Interviewer: The target is a DUF1330 domain-containing protein, with the sequence MTAYGIAHIRPETVNEDVLEYIERIQSTMEPFEGRFLVHGAEVEVMEGPFPGTVVVVGFPDMARARAWYASPAYQALIPLRTRHMAGEVILVEGVPADYDAGRTAAALRAAAGL

The starting design is an 89-residue minibinder: HELIIPVSREDLLEVGREYREEGQFVDEDSDGNLVFTAFDENGRMLLFGEYDPEEETLTVYALVGVSPELRDELFEIVRERIEEVKRRR

Here is the predicted structure of the unmutated complex.
Amino acid sequence: MTAYGIAHIRPETVNEDVLEYIERIQSTMEPFEGRFLVHGAEVEVMEGPFPGTVVVVGFPDMARARAWYASPAYQALIPLRTRHMAGEVILVEGVPADYDAGRTAAALRAAAGL
Amino acid sequence: HELIIPVSREDLLEVGREYREEGQFVDEDSDGNLVFTAFDENGRMLLFGEYDPEEETLTVYALVGVSPELRDELFEIVRERIEEVKRRR
Repeated sequence: MTAYGIAHIRPETVNEDVLEYIERIQSTMEPFEGRFLVHGAEVEVMEGPFPGTVVVVGFPDMARARAWYASPAYQALIPLRTRHMAGEVILVEGVPADYDAGRTAAALRAAAGL
Repeated sequence: HELIIPVSREDLLEVGREYREEGQFVDEDSDGNLVFTAFDENGRMLLFGEYDPEEETLTVYALVGVSPELRDELFEIVRERIEEVKRRR
């Protein structure tokens, strides 16, 4: 199943380390078939607060997403980001093509005895 | 700094099944390669490992931000868990 790397990065002033991170990150993803899906587009906050930006990267599976994050090339870039920016980075598995949220709701209802 | 452990594919898969609730995972990518990961109780990835099926070895290293002291403790835990599974076969 498709896997996602998601970052929520708080606002920060542009600097050389951040620019180097941006310049180098894409090549670290290529060996793992990682692709940007969202890269810092303006966030429209419907319910908030939600300061900062979002980055979303897609991978073919969780094993590749984990291997990318742990790769020497990406690990070397992490300090460039973390020295200057507060934020969260997560990896999360997507759903299969036939996913049905109604089945999830039914399972949760049953587990709760409702 | 790396931990290198001899282990069969079958034993490594069993380690992943047995210690999953302790945050230690063994997963197969779409090409059939085994990937080892270990997480802390907050879901932070601490260790990563790759399996060589020809040599039957797992090579494990710690991610950035893991102190040398914590790394060595985690390596000992991983080694003991793998050896435990190997003994039970």

Where do they meet?

Designer: On a mostly helical patch of the target, from Ala63 to Thr82, bordered by the loop residues Phe32 and Asp61. The binder meets it with strands and loops. Every structure and change in binding here is computed, and none is measured. Swapped residues are always the binder's, and the partners they touch are the target's.

Interviewer: The first round is S30E with F48Y. Ser30, in a loop, hydrogen-bonds to Asp61 and Arg64, while Phe48, on a strand, rests against Arg66, Ala67 and Ala70. What is the predicted impact on the bound state?

Designer: It is destabilised, and the model cannot place the binder reliably. Neither swap can be singled out, and the starting design stays.

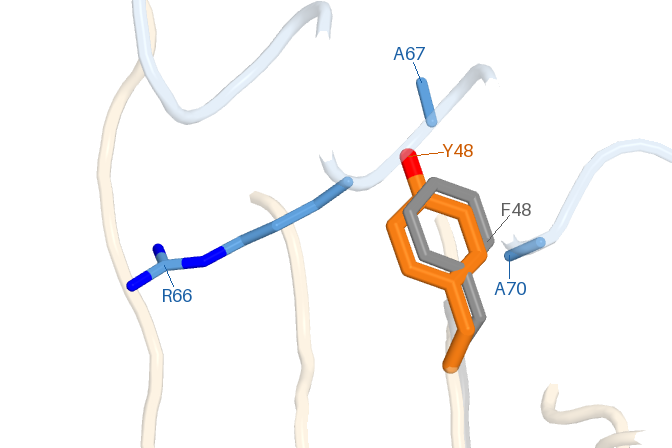
F48Y beside the target's Arg66, Ala67 and Ala70, with the old side chain gray, the new one orange and target residues blue. Dashes in these pictures mark polar contacts in a single prediction; the text follows the consensus of the predictions, so the two can differ.

Interviewer: Now F48Y comes with V64Y. Val64, in a loop, touches Gln75 and makes a backbone hydrogen bond to it. Predicted gain, loss or no change?

Designer: A large gain, making this the best design so far. Tyr48 keeps the phenylalanine's contacts. Tyr64 keeps the backbone bond, reaches Ile78, Pro79 and Thr82, and hydrogen-bonds to Thr82. That added reach probably outweighs the binder's loss of some polar contacts from Ser30 and Asp31, though the swaps share the credit.

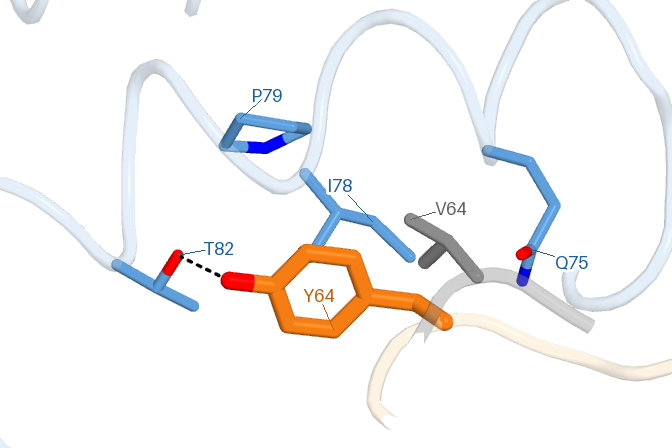
V64Y with the target's Gln75, Ile78, Pro79 and Thr82.

Interviewer: Take D27S, Y48H and L63F. Asp27 now grazes Arg66, Tyr48 covers Arg66, Ala67 and Ala70, and the loop residue Leu63 sits against Tyr69, Ala70 and Gln75. Are they tolerated without loss of affinity?

Designer: No, predicted affinity falls sharply, with no dependable pose. Histidine may be too polar for the alanines, or phenylalanine too bulky for the leucine's place.

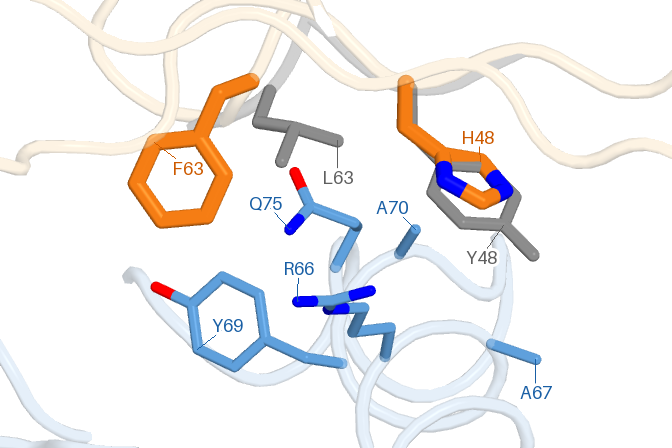
L63F and Y48H near the target's Arg66, Ala67, Tyr69, Ala70 and Gln75.

Interviewer: What does L63F do to the bound state alongside M45E, where the loop methionine only brushes Tyr69?

Designer: It is predicted to be strongly destabilised, and the placement is uncertain. L63F is again a suspect, but the new charge could also be responsible.

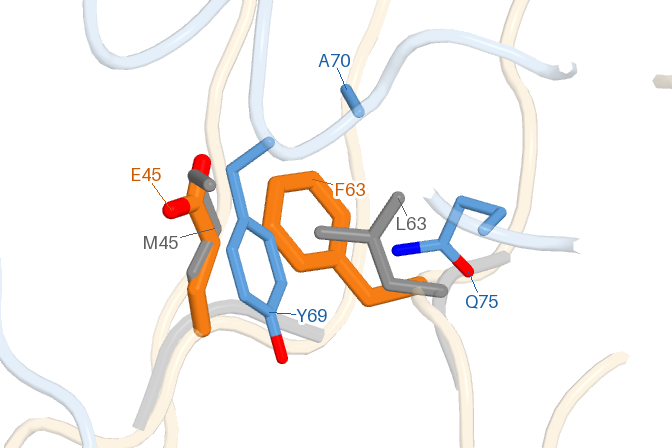
L63F and M45E near the target's Tyr69, Ala70 and Gln75.

Interviewer: Next are S30E, Y51L and P68D. Ser30 now lightly touches Asp61 and Arg64, and the other two have no lasting target contact. Gain, loss or no change?

Designer: A predicted gain, and all three carry forward. Glu30 lies against Arg64, though close to the like charge of Asp61. Leu51 and Asp68 stay off the target, so the contacts don't clearly explain the result. Both swaps from the first round now sit in the best design so far, which suggests that context matters.

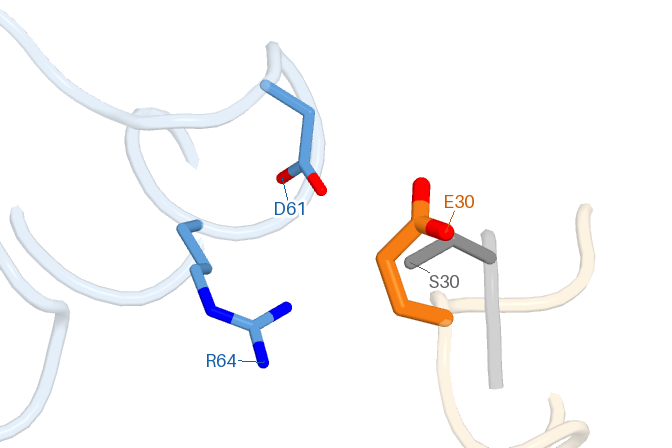
S30E with the target's Asp61 and Arg64.

Interviewer: Are M45W, Y48F and Y64F tolerated? Met45 leans on Arg66 here, Tyr48 on Arg66 and the alanines, and Tyr64 bonds to Gln75 and Thr82.

Designer: No, the model expects much weaker binding and settles on no clear pose. Both tyrosines lose their hydroxyls, presumably costing the Thr82 bond, and tryptophan adds bulk. Any of these could matter.

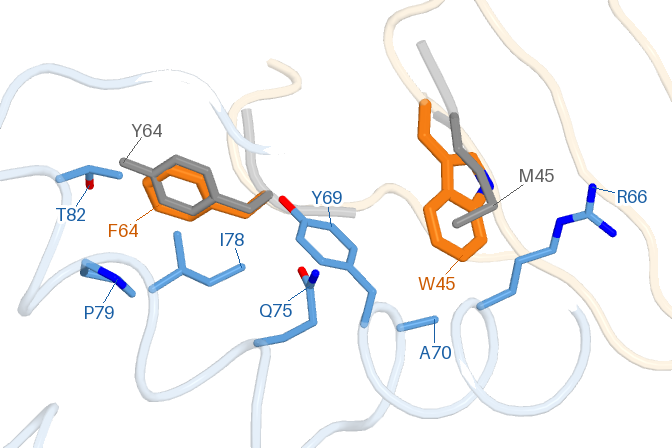
Y64F and M45W near the target's Arg66, Tyr69, Gln75 and Thr82.

Interviewer: Consider D29E, E30Q and E50V. Asp29 skims Ala63, Glu30 lies by Arg64 and Asp61, and Glu50 has no steady partner. How does the bound state respond?

Designer: It is essentially unaltered in the prediction, so nothing is kept. Glu29 still skims Ala63, Val50 stays clear, and Gln30 only grazes Asp61 and Arg64. Relief from repulsion may be offset by looser packing.

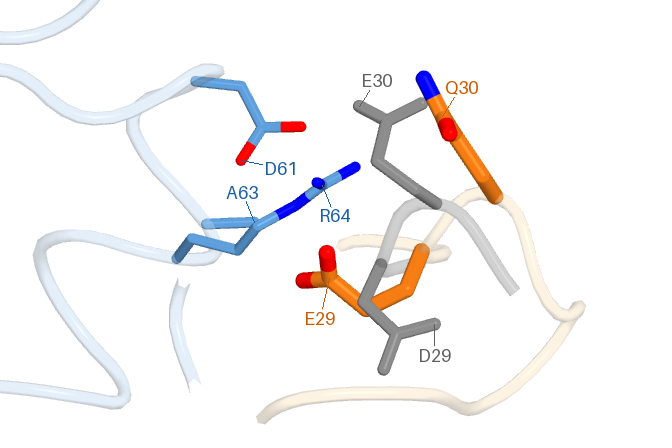
E30Q and D29E with the target's Asp61, Ala63 and Arg64.

Interviewer: Then E30W replaces that same glutamate, and E41P changes a loop residue with no steady target contact. Gain, loss or no change?

Designer: A computed gain, and both join the best design so far. Trp30 spreads across Phe32, Ala63, Arg64 and Ala67, and the binder's Tyr61 now packs against Ala70 and regains a hydrogen bond to its backbone. A broad, uncharged ring plausibly suits those nonpolar surfaces and the arginine's long side chain. Pro41 stays off the target but could help by stiffening its loop.

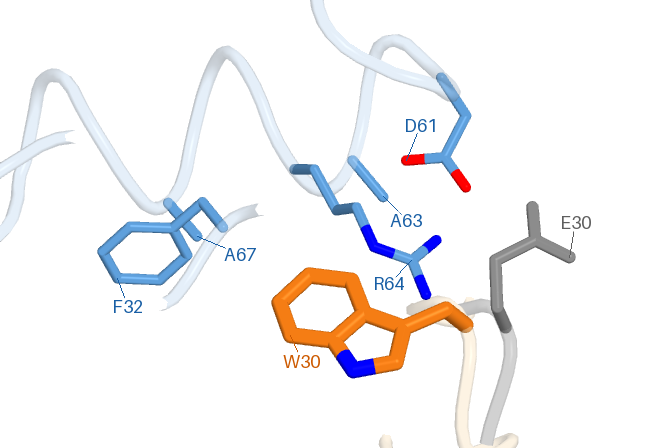
E30W among the target's Phe32, Asp61, Ala63, Arg64 and Ala67.

Interviewer: Are W30Y, T37Q and Y61N tolerated? Trp30 and Tyr61 have the contacts you just described, and Thr37, on a strand, hardly reaches Arg66.

Designer: No, predicted affinity drops. Gln37 does pack against Arg66, but Tyr30 retains only Arg64 and Asn61 loses hold of the target. The smaller side chains at 30 and 61 probably give up more than Gln37 adds.

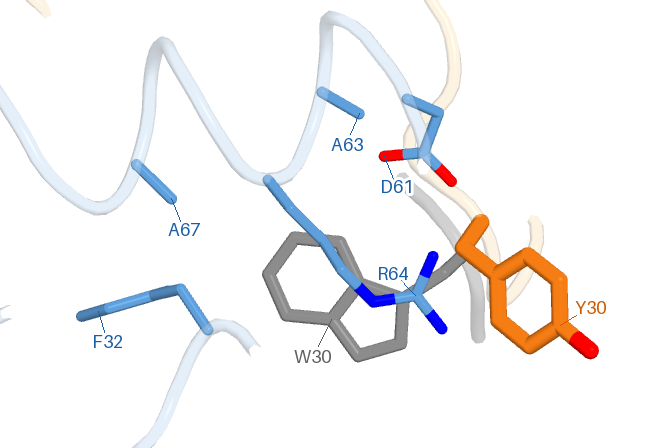
W30Y among the target's Phe32, Asp61, Ala63, Arg64 and Ala67.

Interviewer: D29S, W30Q and Y61I alter the light touch on Ala63, the tryptophan's patch and the bond to Ala70. What happens to the bound state?

Designer: The model has it greatly destabilised. Ser29 loses contact, Gln30 trades packing for hydrogen bonds to Asp61 and Arg64, and Ile61 touches Ala70 without bonding. The binder's Met45 settles against Arg66. Exposed hydrogen bonds, which compete with water, seem a poor substitute for the ring.

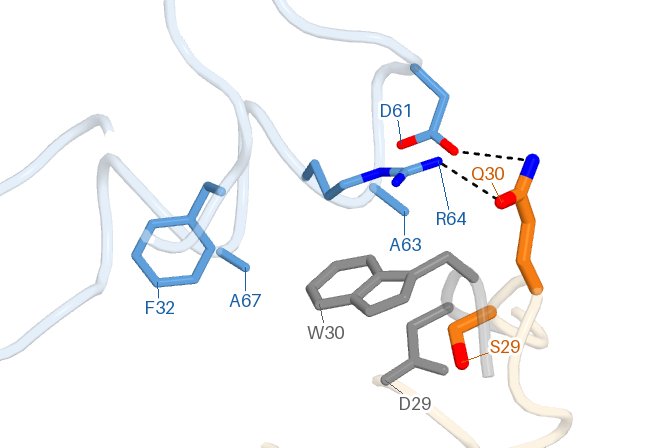
W30Q and D29S near the target's Phe32, Asp61, Ala63, Arg64 and Ala67.

Interviewer: Now D29Q and Y48V, with Asp29 at the edge of Ala63 and Tyr48 over Arg66, Ala67 and Ala70. Gain, loss or no change?

Designer: A large predicted loss. Gln29 behaves like the aspartate, but Val48 reaches only Ala70, and the binder's Tyr61 stops packing there. Valine is probably too short to span this stretch of helix.

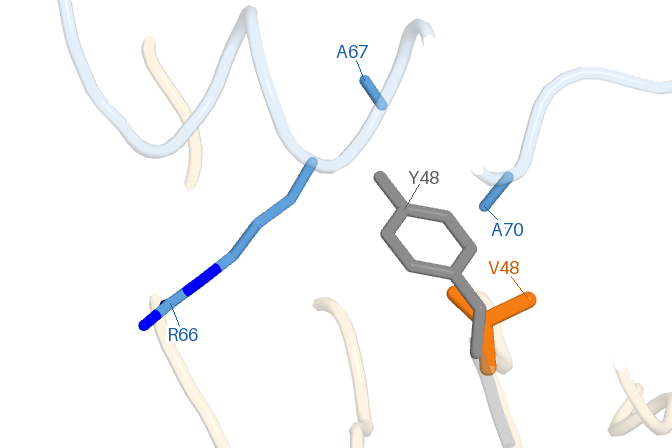
Y48V with the target's Arg66, Ala67 and Ala70.

Interviewer: Are Y48F and L63A tolerated? Both old residues touch Ala70, with Leu63 also against Tyr69 and Gln75.

Designer: No, expected affinity is far lower, and no convincing pose emerges. Alanine would likely leave a gap where the leucine sits, though the missing hydroxyl at 48 may contribute.

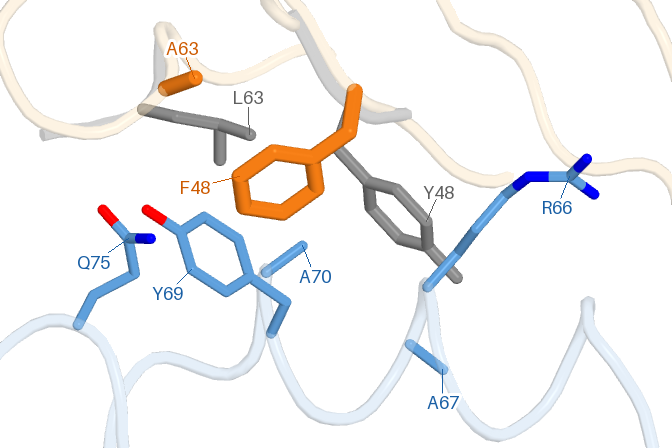
Y48F and L63A near the target's Arg66, Ala67, Tyr69, Ala70 and Gln75.

Interviewer: D27Q and T37K change two strand residues that just brush Arg66. How would you characterise the effect on the bound state?

Designer: Heavily destabilising in the prediction, with the binder's position unresolved. Such light contacts hardly explain that, but removing an acid and adding a lysine beside an arginine could create repulsion.

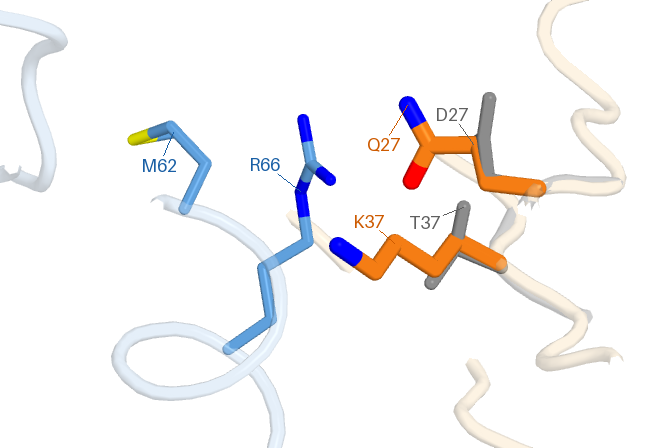
T37K and D27Q near the target's Met62 and Arg66.

Interviewer: Take W30E, L63H and Y64I. The old residues cover the areas around the target's Phe32, Tyr69 and Pro79 respectively. Gain, loss or no change?

Designer: A steep modelled loss, without a trustworthy pose. Large nonpolar surfaces are removed or made polar across the interface, so the blame can't be divided.

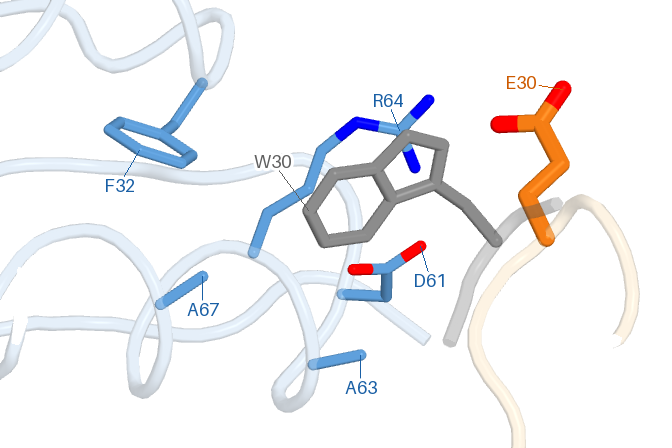
W30E near the target's Phe32, Asp61, Ala63, Arg64 and Ala67.

Interviewer: Are D27E and M45E tolerated? Asp27 grazes Arg66, and Met45 grazes Arg66 and Tyr69.

Designer: No, predicted affinity falls a long way. Glu27 forms a salt bridge with Arg66, but Glu45 only brushes that arginine, and the binder's Leu63 loses Gln75. A charge at 45 may be costly to shield from water, although the contacts leave the size of the drop unexplained.

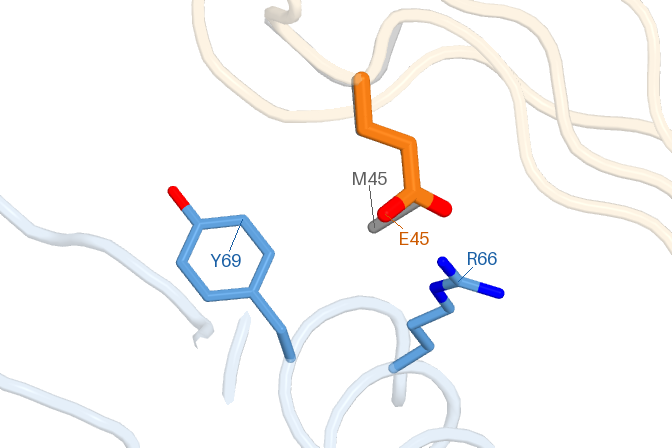
M45E with the target's Arg66 and Tyr69.

Interviewer: What about the bound state with L63E and Y64F? Leu63 lies against Tyr69, Ala70 and Gln75, and Tyr64 stretches to Thr82.

Designer: It is predicted to be much less stable, and the pose is doubtful. Glutamate would bring charge to a largely nonpolar spot, and phenylalanine cannot make the hydroxyl's hydrogen bond.

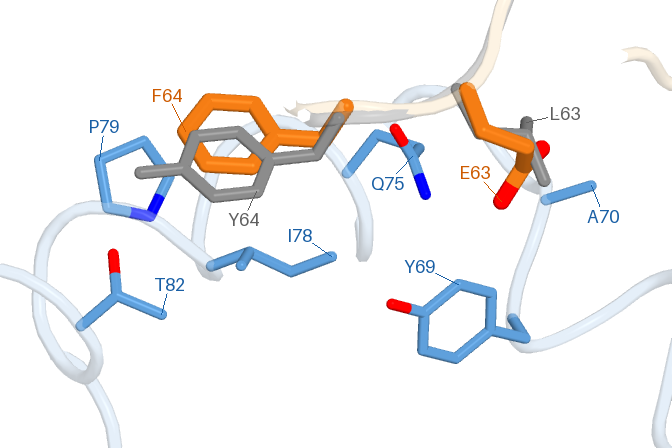
Y64F and L63E near the target's Tyr69, Ala70, Gln75, Pro79 and Thr82.

Interviewer: Next, Y48F and Y64A replace the tyrosines lying over Ala67 and Pro79. Gain, loss or no change?

Designer: A major computed loss, with no reliable placement. Alanine is presumably too small to reach Ile78, Pro79 and Thr82, but Y48F can't be cleared.

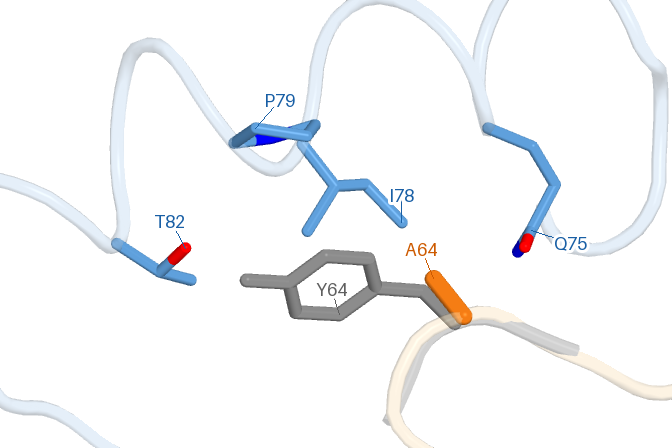
Y64A near the target's Gln75, Ile78, Pro79 and Thr82.

Interviewer: Are L63Y and Y64I tolerated, in the loop that straddles Gln75?

Designer: No, binding is expected to weaken greatly, and the model is unsure where the binder sits. Tyrosine may crowd the leucine's place, while isoleucine lacks the reach and hydroxyl of Tyr64.

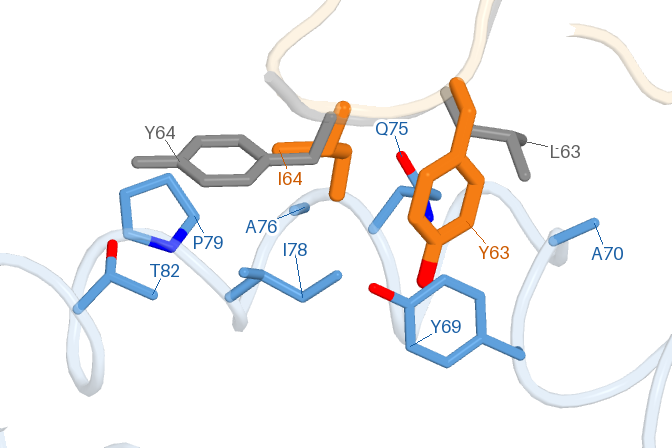
L63Y and Y64I near the target's Tyr69, Ala70, Gln75, Ile78, Pro79 and Thr82.

Interviewer: Y48I and Y61E replace two strand tyrosines that meet at Ala70. What is the impact on the bound state?

Designer: Strong predicted destabilisation, with no settled pose. Isoleucine probably covers less of the helix, and glutamate would ordinarily have no hydrogen to donate to Ala70's backbone.

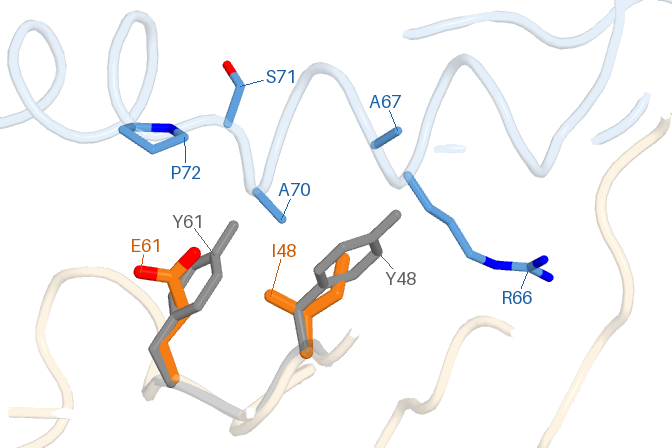
Y48I and Y61E near the target's Arg66, Ala67, Ala70, Ser71 and Pro72.

Interviewer: Which design is best overall?

Designer: The one from round eight, carrying S30W, E41P, F48Y, Y51L, V64Y and P68D. It is predicted to bind far better than the start, with a confidently modelled interface. Its sequence is HELIIPVSREDLLEVGREYREEGQFVDEDWDGNLVFTAFDPNGRMLLYGELDPEEETLTVYALYGVSDELRDELFEIVRERIEEVKRRR

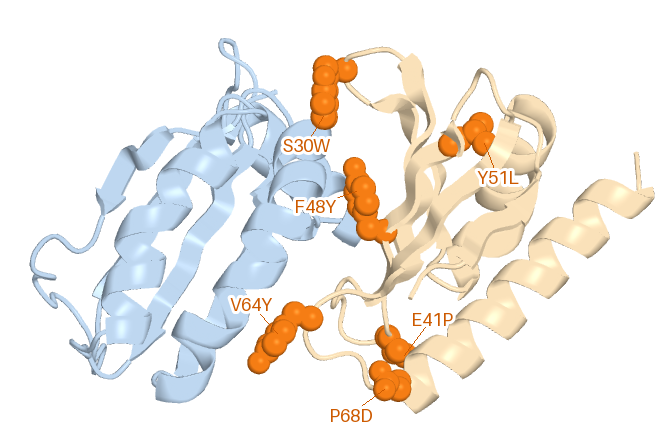
The final complex, with the target pale blue, the binder pale orange and side chains that differ from the start as orange spheres.

Interviewer: So what does this target want from a binder?

Designer: The predictions favor broad, uncharged side chains laid along its helices. That means tryptophan at binder position 30, reaching Phe32 and Arg64, and tyrosine at 48, spanning Arg66, Ala67 and Ala70. Tyrosine at 61 bonds to Ala70's backbone, leucine at 63 fits against Tyr69, Ala70 and Gln75, and tyrosine at 64 covers Ile78 and Pro79 while bonding to Gln75 and Thr82.

They disfavor shrinking those residues or making them charged, putting a ring at 63, glutamate at 45, or extra positive charge near Arg66. New hydrogen bonds or a salt bridge don't rescue designs that lose packing. Since every round changes several residues, each individual preference remains an inference.